# Reshaping a two-helix contact surface on dihydrofolate reductase type 5

The binder covers a patch of bacterial dihydrofolate reductase type 5 where a greasy helix meets the edge of a sheet, with polar and charged loops around it. This enzyme family makes tetrahydrofolate, which cells need to build DNA.

Target sequence: MKVSLMAAKAKNGVIGCGPHIPWSAKGEQLLFKALTYNQWLLVGRKTFESMGALPNRKYAVVTRSAWTADNDNVIVFPSIEEAMYGLAELTDHVIVSGGGEIYRETLPMASTLHISTIDIEPEGDVFFPNIPNTFEVVFEQHFSSNINYCYQIWQKG

Starting binder: DEEEVEKFMYELIDKYEEELETGDLDVTFEKILKEVDEFKEKNKGIDPFAFEPALPKIVYYLEKKYQ

Structure prediction before any mutation:
Amino acid sequence: MKVSLMAAKAKNGVIGCGPHIPWSAKGEQLLFKALTYNQWLLVGRKTFESMGALPNRKYAVVTRSAWTADNDNVIVFPSIEEAMYGLAELTDHVIVSGGGEIYRETLPMASTLHISTIDIEPEGDVFFPNIPNTFEVVFEQHFSSNINYCYQIWQKG
Amino acid sequence: DEEEVEKFMYELIDKYEEELETGDLDVTFEKILKEVDEFKEKNKGIDPFAFEPALPKIVYYLEKKYQ
């Protein structure tokens, strides 16, 4: 199973401030929709509750609590390890969609990163982990919007 | 290859031109993505990861033209 991470982060590495994303870059959501259509997403419960379920995506939600989703397109797992074992029987590709703890634990497993860097330096307490030097940028696209952002694909060498 | 995927995607965008000009970009783009997915299913000889760099390029095109 291929593991990809997908994240939007600020220039200072911030991805959240408590339960909130401290920006809204117009058009960045289209990238998320394009790259996740008919894909499996691995996500923590808090992030899933914040983003909501989109149609035509499948979700592996990680939580240790007794929690259920109302959606047929959601499977709940008690840990990242159990989610990865379960997903390996369901798909050849999983896209890790957050939050910070999930990114940190799955980054060593990833071969591809989809990173949008938002041209802002907000205050925040949730960070995207440092990208190891084993990754290199293989694609870059600059977007001009209400807040400029740069989308990159990183591949593990 | 990536060039064949890009050609298909731009032809598909041309098919939806009127809806892109008059409608909701997000709603119309979801329809476009459905057809891209159907193309993938009909053309399994193409590496499914060839779509990853093509999709951001068409998002850039759509945002510049219709946003």

On the target, Leu30, Leu31, Ala34 and Leu35 form the helical part of the patch, and Phe139, Phe143, Tyr151 and Ile153 lie on strands. Tyr37, Asn38, Asn56 and Arg57 sit in loops. The binder's second helix uses Phe29 and Leu33 against the target helix, and Asp26, Glu30 and Asp37 against charged and polar groups. Its third helix, including Phe49, Leu55, Pro56, Val59 and Tyr60, reaches across to the strands.

Structures and outcomes alike are computed: a model's verdict, not a laboratory assay, decides how each replacement is labelled. Each step is compared with the parent, the leading design at that point, which at first is the starting binder.

## Step 1: Glu30Asp/Pro56Tyr

In the parent, binder Glu30 touched target Tyr37, hydrogen-bonded to Asn56 and formed a salt bridge with Arg57. Binder Pro56 sat against target Leu31, Phe139 and Tyr151. The double replacement is predicted to diminish binding severely, so the parent stayed. Neither new side chain could be placed with confidence. Tyr56 is much bulkier than proline, which may be too much for this spot, but the pair leaves the blame unassigned.

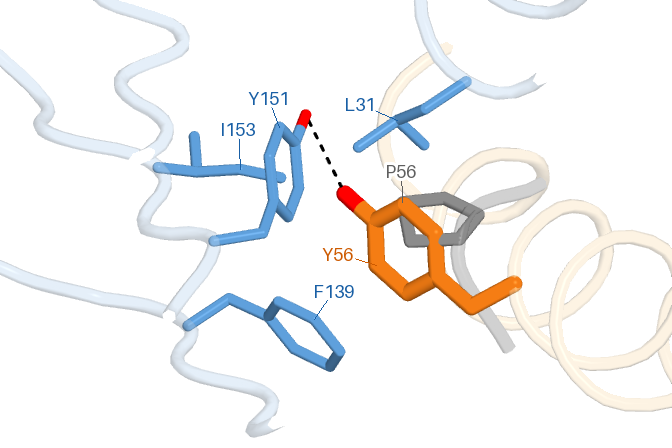
Pro56Tyr on the binder, with the old side chain in gray, the new one in orange, and target Leu31, Phe139, Tyr151 and Ile153 in blue. In every panel, a dashed line is a polar contact in that particular model; the text follows the consensus of the predictions, so the two can differ.

## Step 2: Phe49Leu

Binder Phe49, on the third helix, rested against target Lys2 and His93. Replacing it with leucine is predicted to be harmless, with no real change, and the parent was kept. Leu49 only grazed target Lys2 and Gln155. Both side chains are hydrophobic, which may be why the swap cost so little.

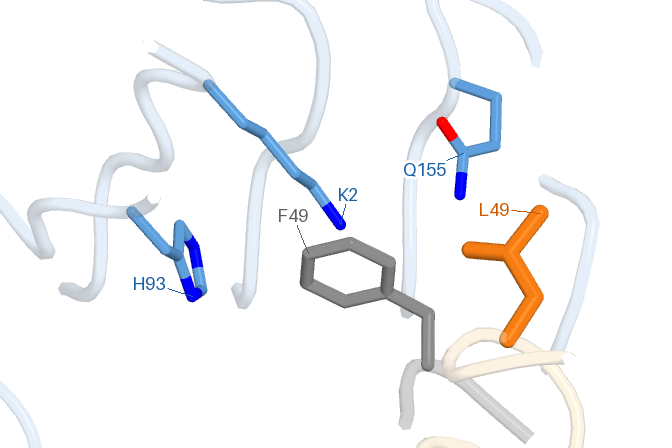
Phe49Leu on the binder, shown with target Lys2, His93 and Gln155.

## Step 3: Leu25His/Asp37Asn/Phe49Tyr

Binder Leu25 lightly brushed target Leu30. Asp37 contacted target Tyr37 and Asn38, with a hydrogen bond to Asn38, and Phe49 lay on Lys2 and His93. The calculation strongly disfavored this triple replacement, and the parent remained. Asn37 kept all of Asp37's contacts, Tyr49 kept only Lys2, and His25 had no lasting contact. Elsewhere, binder Asp26 lost its salt bridge with target Lys33, and Glu30 lost Tyr37. Polar His25 is a poorer match for greasy Leu30, a possible but unisolated cost.

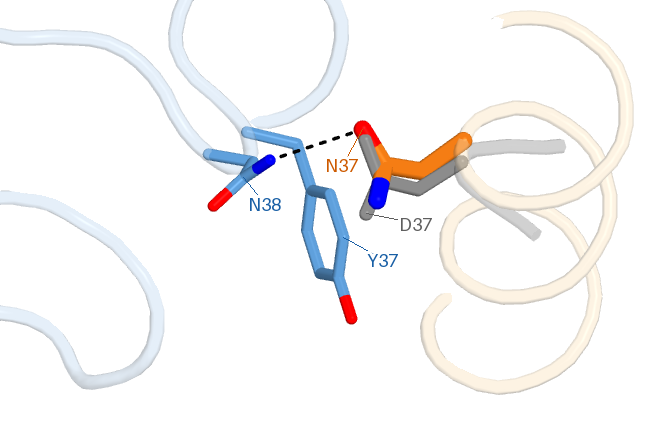
Asp37Asn on the binder, shown with target Tyr37 and Asn38.

## Step 4: Leu25His/Tyr60Pro/Gln67Arg

Besides Leu25 near target Leu30, this step altered binder Tyr60, which lay against target Gln141, His142 and Phe143, and Gln67, which contacted Lys26. Predicted affinity is lower, and the design was not carried forward. Pro60 kept only Phe143, His25 again found no stable partner, and Arg67 skimmed target Ser145 and Asn146. Binder Phe29, Glu52 and Leu62 gained contacts, while Asp26, Glu30 and Leu33 lost some. Arg67 may be repelled by target Lys26, as both are positive, though three edits came together.

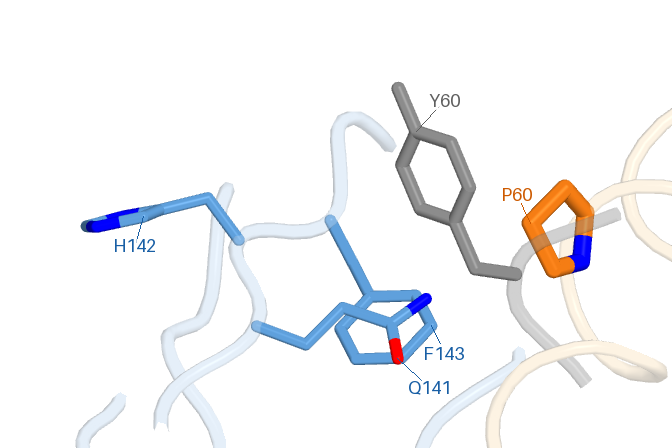
Tyr60Pro on the binder, shown with target Gln141, His142 and Phe143.

## Step 5: Pro56Ala

Binder Pro56 was again the site, resting on target Leu31, Phe139 and Tyr151. Here it became alanine, with nothing else altered. The replacement is predicted to boost binding, and the result became the new parent. Ala56 kept Phe139 and Tyr151 but gave up Leu31. Binder Glu52 gained target Leu35, and Glu63 gained a hydrogen bond to the backbone of Gly27, while Phe49 lost Lys2 and Leu55 lost Leu35. A smaller side chain probably suits this crowded position.

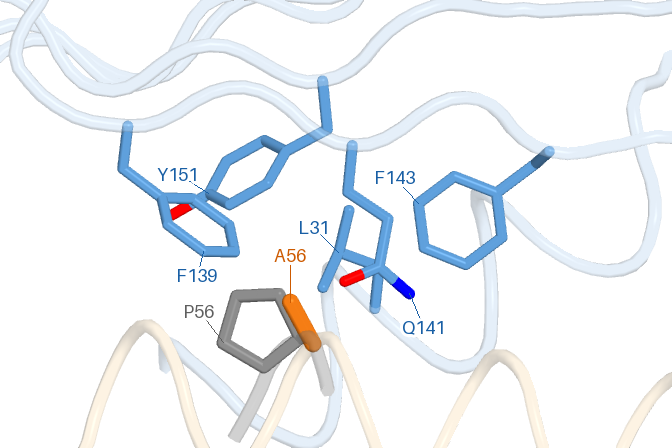
Pro56Ala on the binder, shown with target Leu31, Phe139, Gln141, Phe143 and Tyr151.

## Step 6: Asp26Gly/Phe49Leu

In the new parent, binder Asp26 formed a salt bridge with target Lys33, and Phe49 merely grazed Gln155. By the score, the double replacement is neither superior nor inferior, so the parent held its place. Gly26 could only skim Lys33, having no side chain, whereas Leu49 now rested on target Ile153. That hydrophobic contact may have offset the lost charge pair.

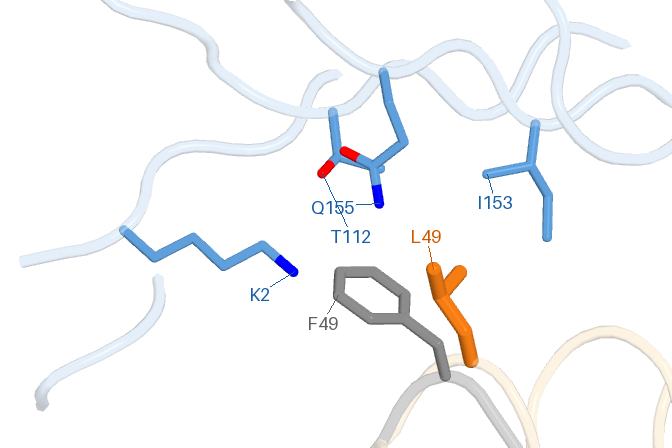
Phe49Leu on the binder, shown with target Lys2, Thr112, Ile153 and Gln155.

## Step 7: Leu33Val/Lys34Phe/Phe49Thr

Binder Leu33 filled the space beside target Lys33, Ala34 and Tyr37. Its neighbor Lys34 had a glancing contact with Tyr37, and Phe49 had one with Gln155. The combination is predicted to be harmful, and the parent stood. Val33 lost Lys33, Phe34 settled against Tyr37, and Thr49 had no lasting partner. Binder Leu55 gained target Leu35, but Glu30 lost Tyr37 and Glu63 lost its hydrogen bond to Gly27. Small, polar Thr49 may be a weak substitute for a hydrophobic residue, but the edits were not separated.

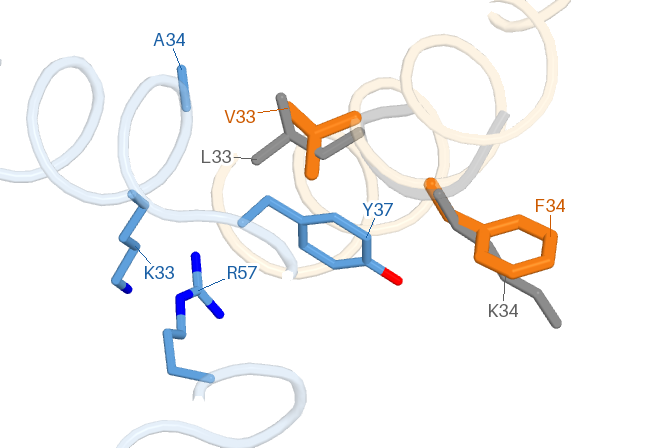
Leu33Val and Lys34Phe on the binder, shown with target Lys33, Ala34, Tyr37 and Arg57.

## Step 8: Tyr60Asp

In this parent, binder Tyr60 contacted only target Phe143. Swapping the aromatic ring for a short acid left predicted affinity about where it was, and the parent was retained. Asp60 still met Phe143, and binder Glu63 gained a hydrogen bond to target Ser145. The ring therefore seems dispensable here.

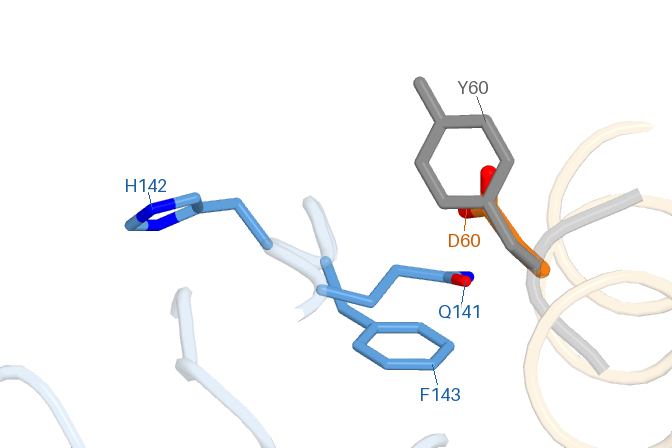
Tyr60Asp on the binder, shown with target Gln141, His142 and Phe143.

## Step 9: Glu52Gln/Leu55Phe

Binder Glu52 leaned on target Leu35 and His114, and Leu55 on Ala34. The calculation neither favored nor disfavored the pair, so the parent did not change. Both new residues kept their predecessors' contacts. Glutamine is close to glutamate in size, so the lost charge seems to matter little at this point.

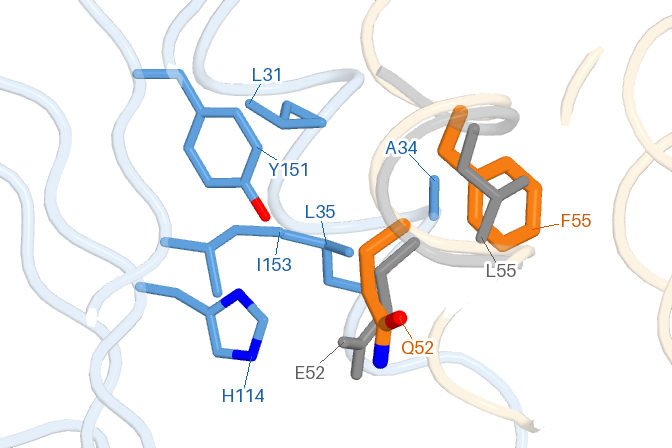
Glu52Gln and Leu55Phe on the binder, shown with target Leu31, Ala34, Leu35, His114, Tyr151 and Ile153.

## Step 10: Asp26Gly

This time binder Asp26, the salt-bridge partner of target Lys33, was replaced alone. The replacement is predicted to be harmless, with no gain to carry forward. Gly26 just skimmed Lys33, and binder Lys64 picked up target Ser144. On its own, this charge pair appears to add little to predicted binding.

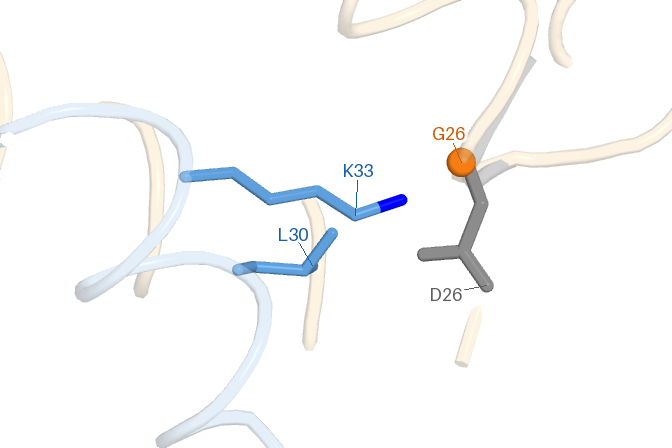
Asp26Gly on the binder, shown with target Leu30 and Lys33.

## Step 11: Glu52Gln/Leu55Phe/Tyr60Asp

Three replacements already seen were joined. Their old residues touched target Leu35 and His114 (Glu52), Ala34 (Leu55) and Phe143 (Tyr60). Predicted affinity is again about the same, and the parent continued. The old contacts persisted, and Gln52 added target Ile153. Binder Val59 gained Gly27 and Glu63 gained a hydrogen bond to Ser145, while Pro53 lost Ile153. These small shifts may simply cancel.

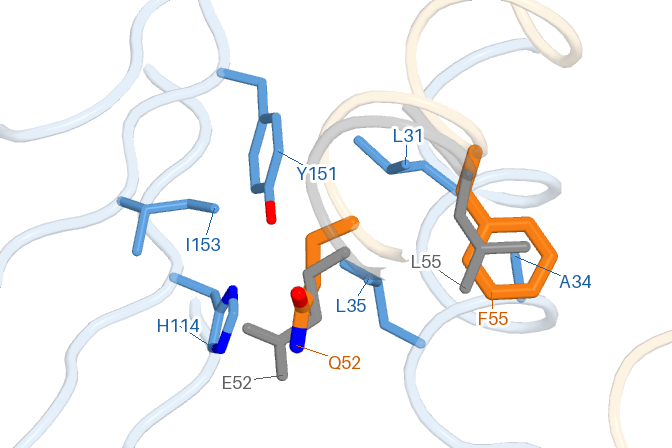
Glu52Gln and Leu55Phe on the binder, shown with target Leu31, Ala34, Leu35, His114, Tyr151 and Ile153.

## Step 12: Pro53Ile/Leu62Ile

Binder Pro53 lay on target Phe139 and Ile153, while Leu62 had no lasting target contact. The pair is favored by the calculation, and it became the new parent. Ile53 kept Phe139 but not Ile153, Ile62 still met nothing on the target, and binder Glu63 lost its hydrogen bond to Gly27. The contacts do not explain the gain, nor do they show which replacement brought it.

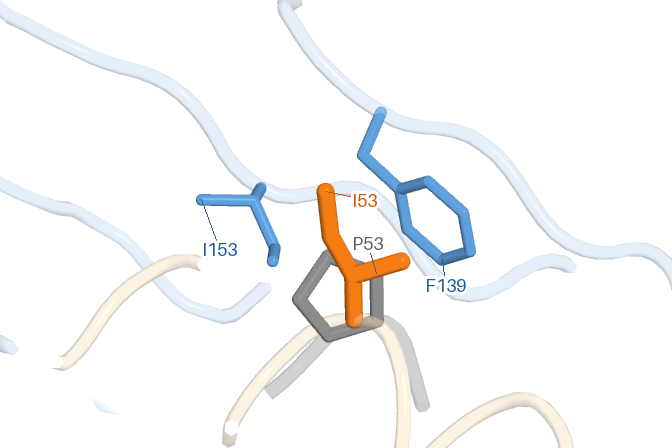
Pro53Ile on the binder, shown with target Phe139 and Ile153.

## Step 13: Leu33Met/Tyr60Lys

Binder Leu33 contacted target Lys33, Ala34 and Tyr37, and Tyr60 now spanned Gln141, His142 and Phe143. The double replacement is predicted to leave binding essentially unchanged, so the parent stayed. Met33 lost Lys33. Lys60 kept Gln141 and Phe143, and its side chain hydrogen-bonded to the backbone of His142. Binder Phe29, Glu30 and Phe49 gained contacts with target Lys33, Asn56 and Phe139 respectively. The new polar contact may make up for the missing ring.

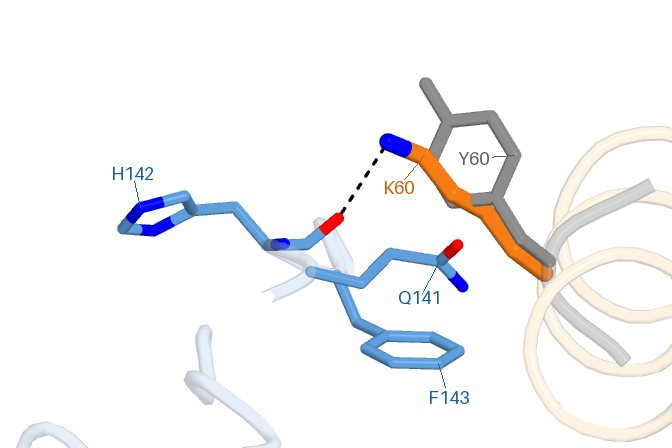
Tyr60Lys on the binder, shown with target Gln141, His142 and Phe143.

## Step 14: Lys40Arg/Tyr60Trp

Binder Lys40 grazed target Gln39, and Tyr60 covered Gln141, His142 and Phe143. By the score this version is level with the parent, which was kept. Arg40 skimmed Tyr37 as well as Gln39. Trp60 held Gln141 and Phe143, with a side-chain hydrogen bond to the backbone of His142, and binder Leu55 gained target Leu35. One swap preserved positive charge and the other aromaticity, which fits the flat result.

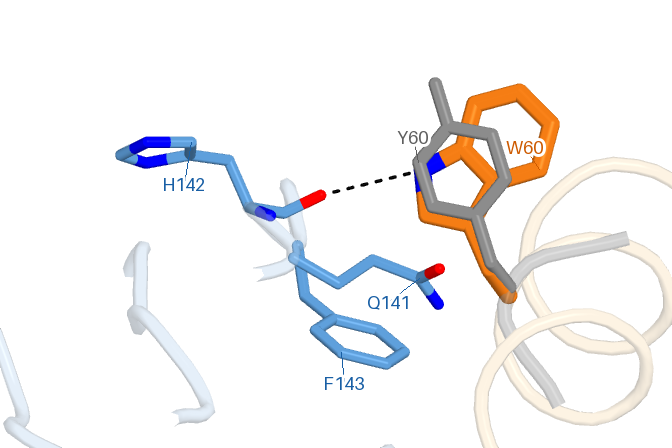
Tyr60Trp on the binder, shown with target Gln141, His142 and Phe143.

## Step 15: Leu33Met/Lys57Ile/Tyr60Phe

Leu33 and Tyr60 had the same contacts as before, and binder Lys57 lightly touched target Phe139 and Gln141. This trio is inferior by the score, and the parent was unaffected. Met33 again lost Lys33, Ile57 grazed only Gln141, and Phe60 kept Gln141 and Phe143. Binder Phe29 gained target Lys33 and Leu55 gained Leu35, but Glu30 lost Tyr37. Greasy Ile57 beside polar Gln141 is one possible cost, but the contacts do not settle it.

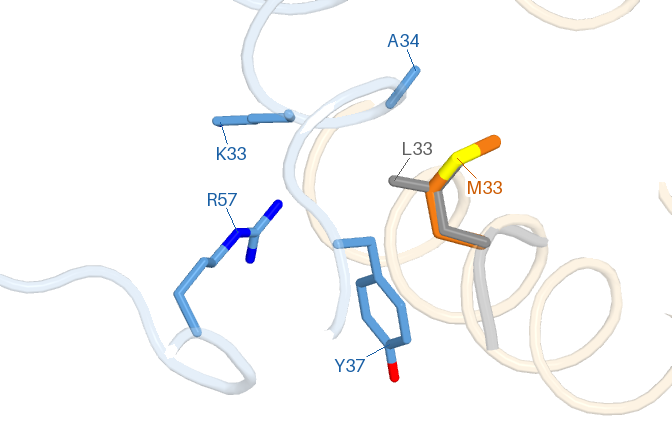
Leu33Met on the binder, shown with target Lys33, Ala34, Tyr37 and Arg57.

## Step 16: Pro48Asp/Leu55Phe/Glu63Ala

Binder Pro48 had no lasting target contact, and Leu55 lay on target Ala34. Glu63 met Gly27 and Phe143 and hydrogen-bonded to Tyr149. Predicted affinity is higher for the trio, which became the new parent. Asp48 still met nothing, Phe55 kept Ala34, and Ala63 only brushed Gly27. Binder Phe49 gained target Phe139 and Val59 gained Gly27, while Tyr60 exchanged Gln141 for a side-chain hydrogen bond to the backbone of Ser144. The smaller Ala63 may give its neighbors room, but no single edit can take the credit.

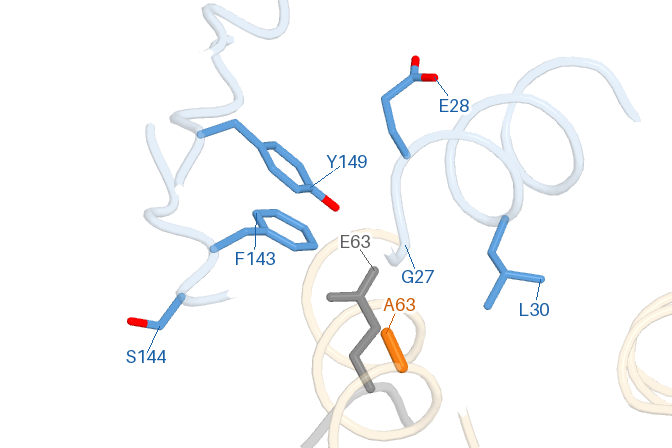
Glu63Ala on the binder, shown with target Gly27, Glu28, Leu30, Phe143, Ser144 and Tyr149.

## Step 17: Phe49Tyr/Glu52Tyr/Val59Met

Binder Phe49 now lay among target Val138, Phe139 and Ile153. Glu52 touched Leu35 and His114, and Val59 touched Gly27, Leu30 and Leu31. The triple replacement is predicted to be very harmful, so the parent was kept. Tyr49 lost Phe139, though its side chain hydrogen-bonded to the backbone of Val138. Tyr52 added Ile153, and Met59 traded Gly27 for Phe143. Binder Tyr60 and Lys64 both lost their bonds to Ser144. The added bulk may have disturbed the fit, although which residue mattered is unclear.

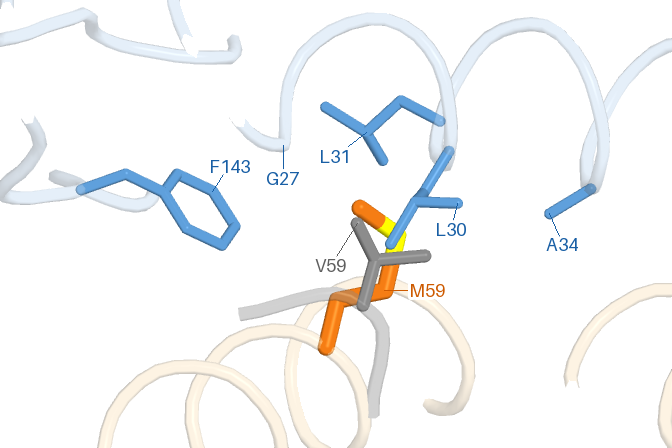
Val59Met on the binder, shown with target Gly27, Leu30, Leu31, Ala34 and Phe143.

## Step 18: Asp37Gly/Ala56Leu

Binder Asp37 held target Tyr37 and Asn38, with a hydrogen bond to Asn38. Ala56 sat on Phe139 and Tyr151, and its backbone hydrogen-bonded to Gln141. The calculation strongly disfavored the pair, and the parent remained. Gly37 only skimmed Tyr37. Leu56 kept both aromatic contacts but lost the backbone bond, and binder Phe49, Val59 and Tyr60 lost contacts too. Leucine's extra size at position 56 is a likely contributor, though the loss of Asp37 cannot be ruled out.

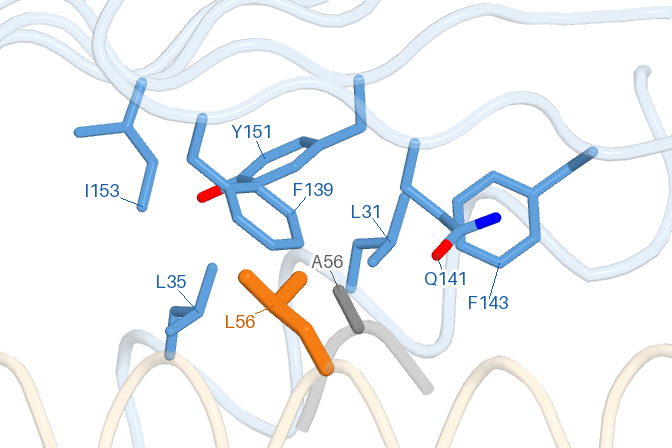
Ala56Leu on the binder, shown with target Leu31, Leu35, Phe139, Gln141, Phe143, Tyr151 and Ile153.

## Step 19: Phe29Tyr/Glu52Lys

Binder Phe29 nestled against target Leu30 and Ala34, and Glu52 against Leu35 and His114. The double replacement is predicted to diminish binding, and it was not carried forward. The Tyr29 side chain hydrogen-bonded to the backbone of Leu30 and touched Lys33, but lost Ala34. Lys52 kept both old contacts, and binder Lys64 gained Ser144. Tyrosine's polar hydroxyl may be unwelcome on this greasy surface, though Lys52 could share the blame.

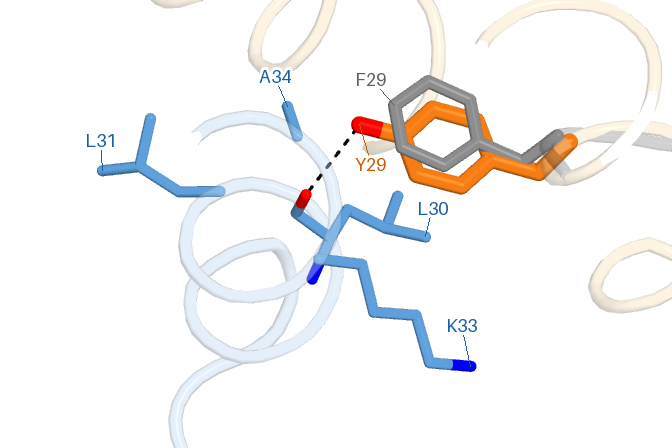
Phe29Tyr on the binder, shown with target Leu30, Leu31, Lys33 and Ala34.

## The design that came out ahead

The overall best is the parent set in step 16, which carries Pro48Asp, Pro53Ile, Leu55Phe, Pro56Ala, Leu62Ile and Glu63Ala. It is far superior to the starting binder by the score, and its modelled interface is confident.

Final binder: DEEEVEKFMYELIDKYEEELETGDLDVTFEKILKEVDEFKEKNKGIDDFAFEIAFAKIVYYIAKKYQ

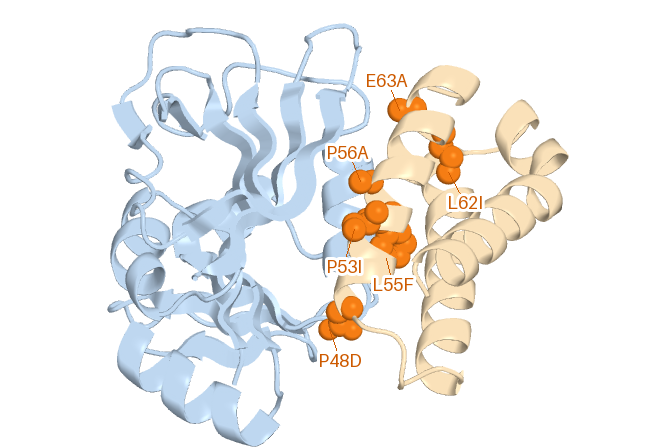
The whole final complex, with the target in pale blue, the binder in pale orange, and side chains that differ from the start as orange spheres.

## What this target wants from a binder

The predictions favor a greasy core with a charged rim. On the second helix, Phe29 and Leu33 cover target Leu30, Ala34 and Tyr37. A hydrophobic side chain looks right at both positions, though their replacements were only tested in company. Glu30 and Asp37 serve the polar loop around Asn38, Asn56 and Arg57. Every design that altered either one fared much worse, but always alongside other edits, so keeping both acids is the cautious choice. Asp26 is less critical: losing its salt bridge with target Lys33 cost nothing noticeable.

On the third helix, position 56 gives the clearest lesson. It faces target Phe139 and Tyr151, and the predictions favor a small residue: alanine helped on its own, while the designs with tyrosine or leucine there did far worse. Position 49 wants a hydrophobic side chain. Leucine was tolerated, but designs with threonine or tyrosine lost ground. Position 55 accepts leucine or phenylalanine against Ala34, and valine at 59 suits Leu30 and Leu31. Isoleucine at 53 and alanine at 63 belong to favored combinations, with their own shares unknown.

Position 60 is forgiving, since aspartate alone was neutral and lysine and tryptophan were neutral in pairs. Position 52 tolerated glutamine, but the designs with tyrosine or lysine there were disfavored. What the predictions advise against most is extra bulk at position 56 and, less certainly, polar groups pressed against the greasy core.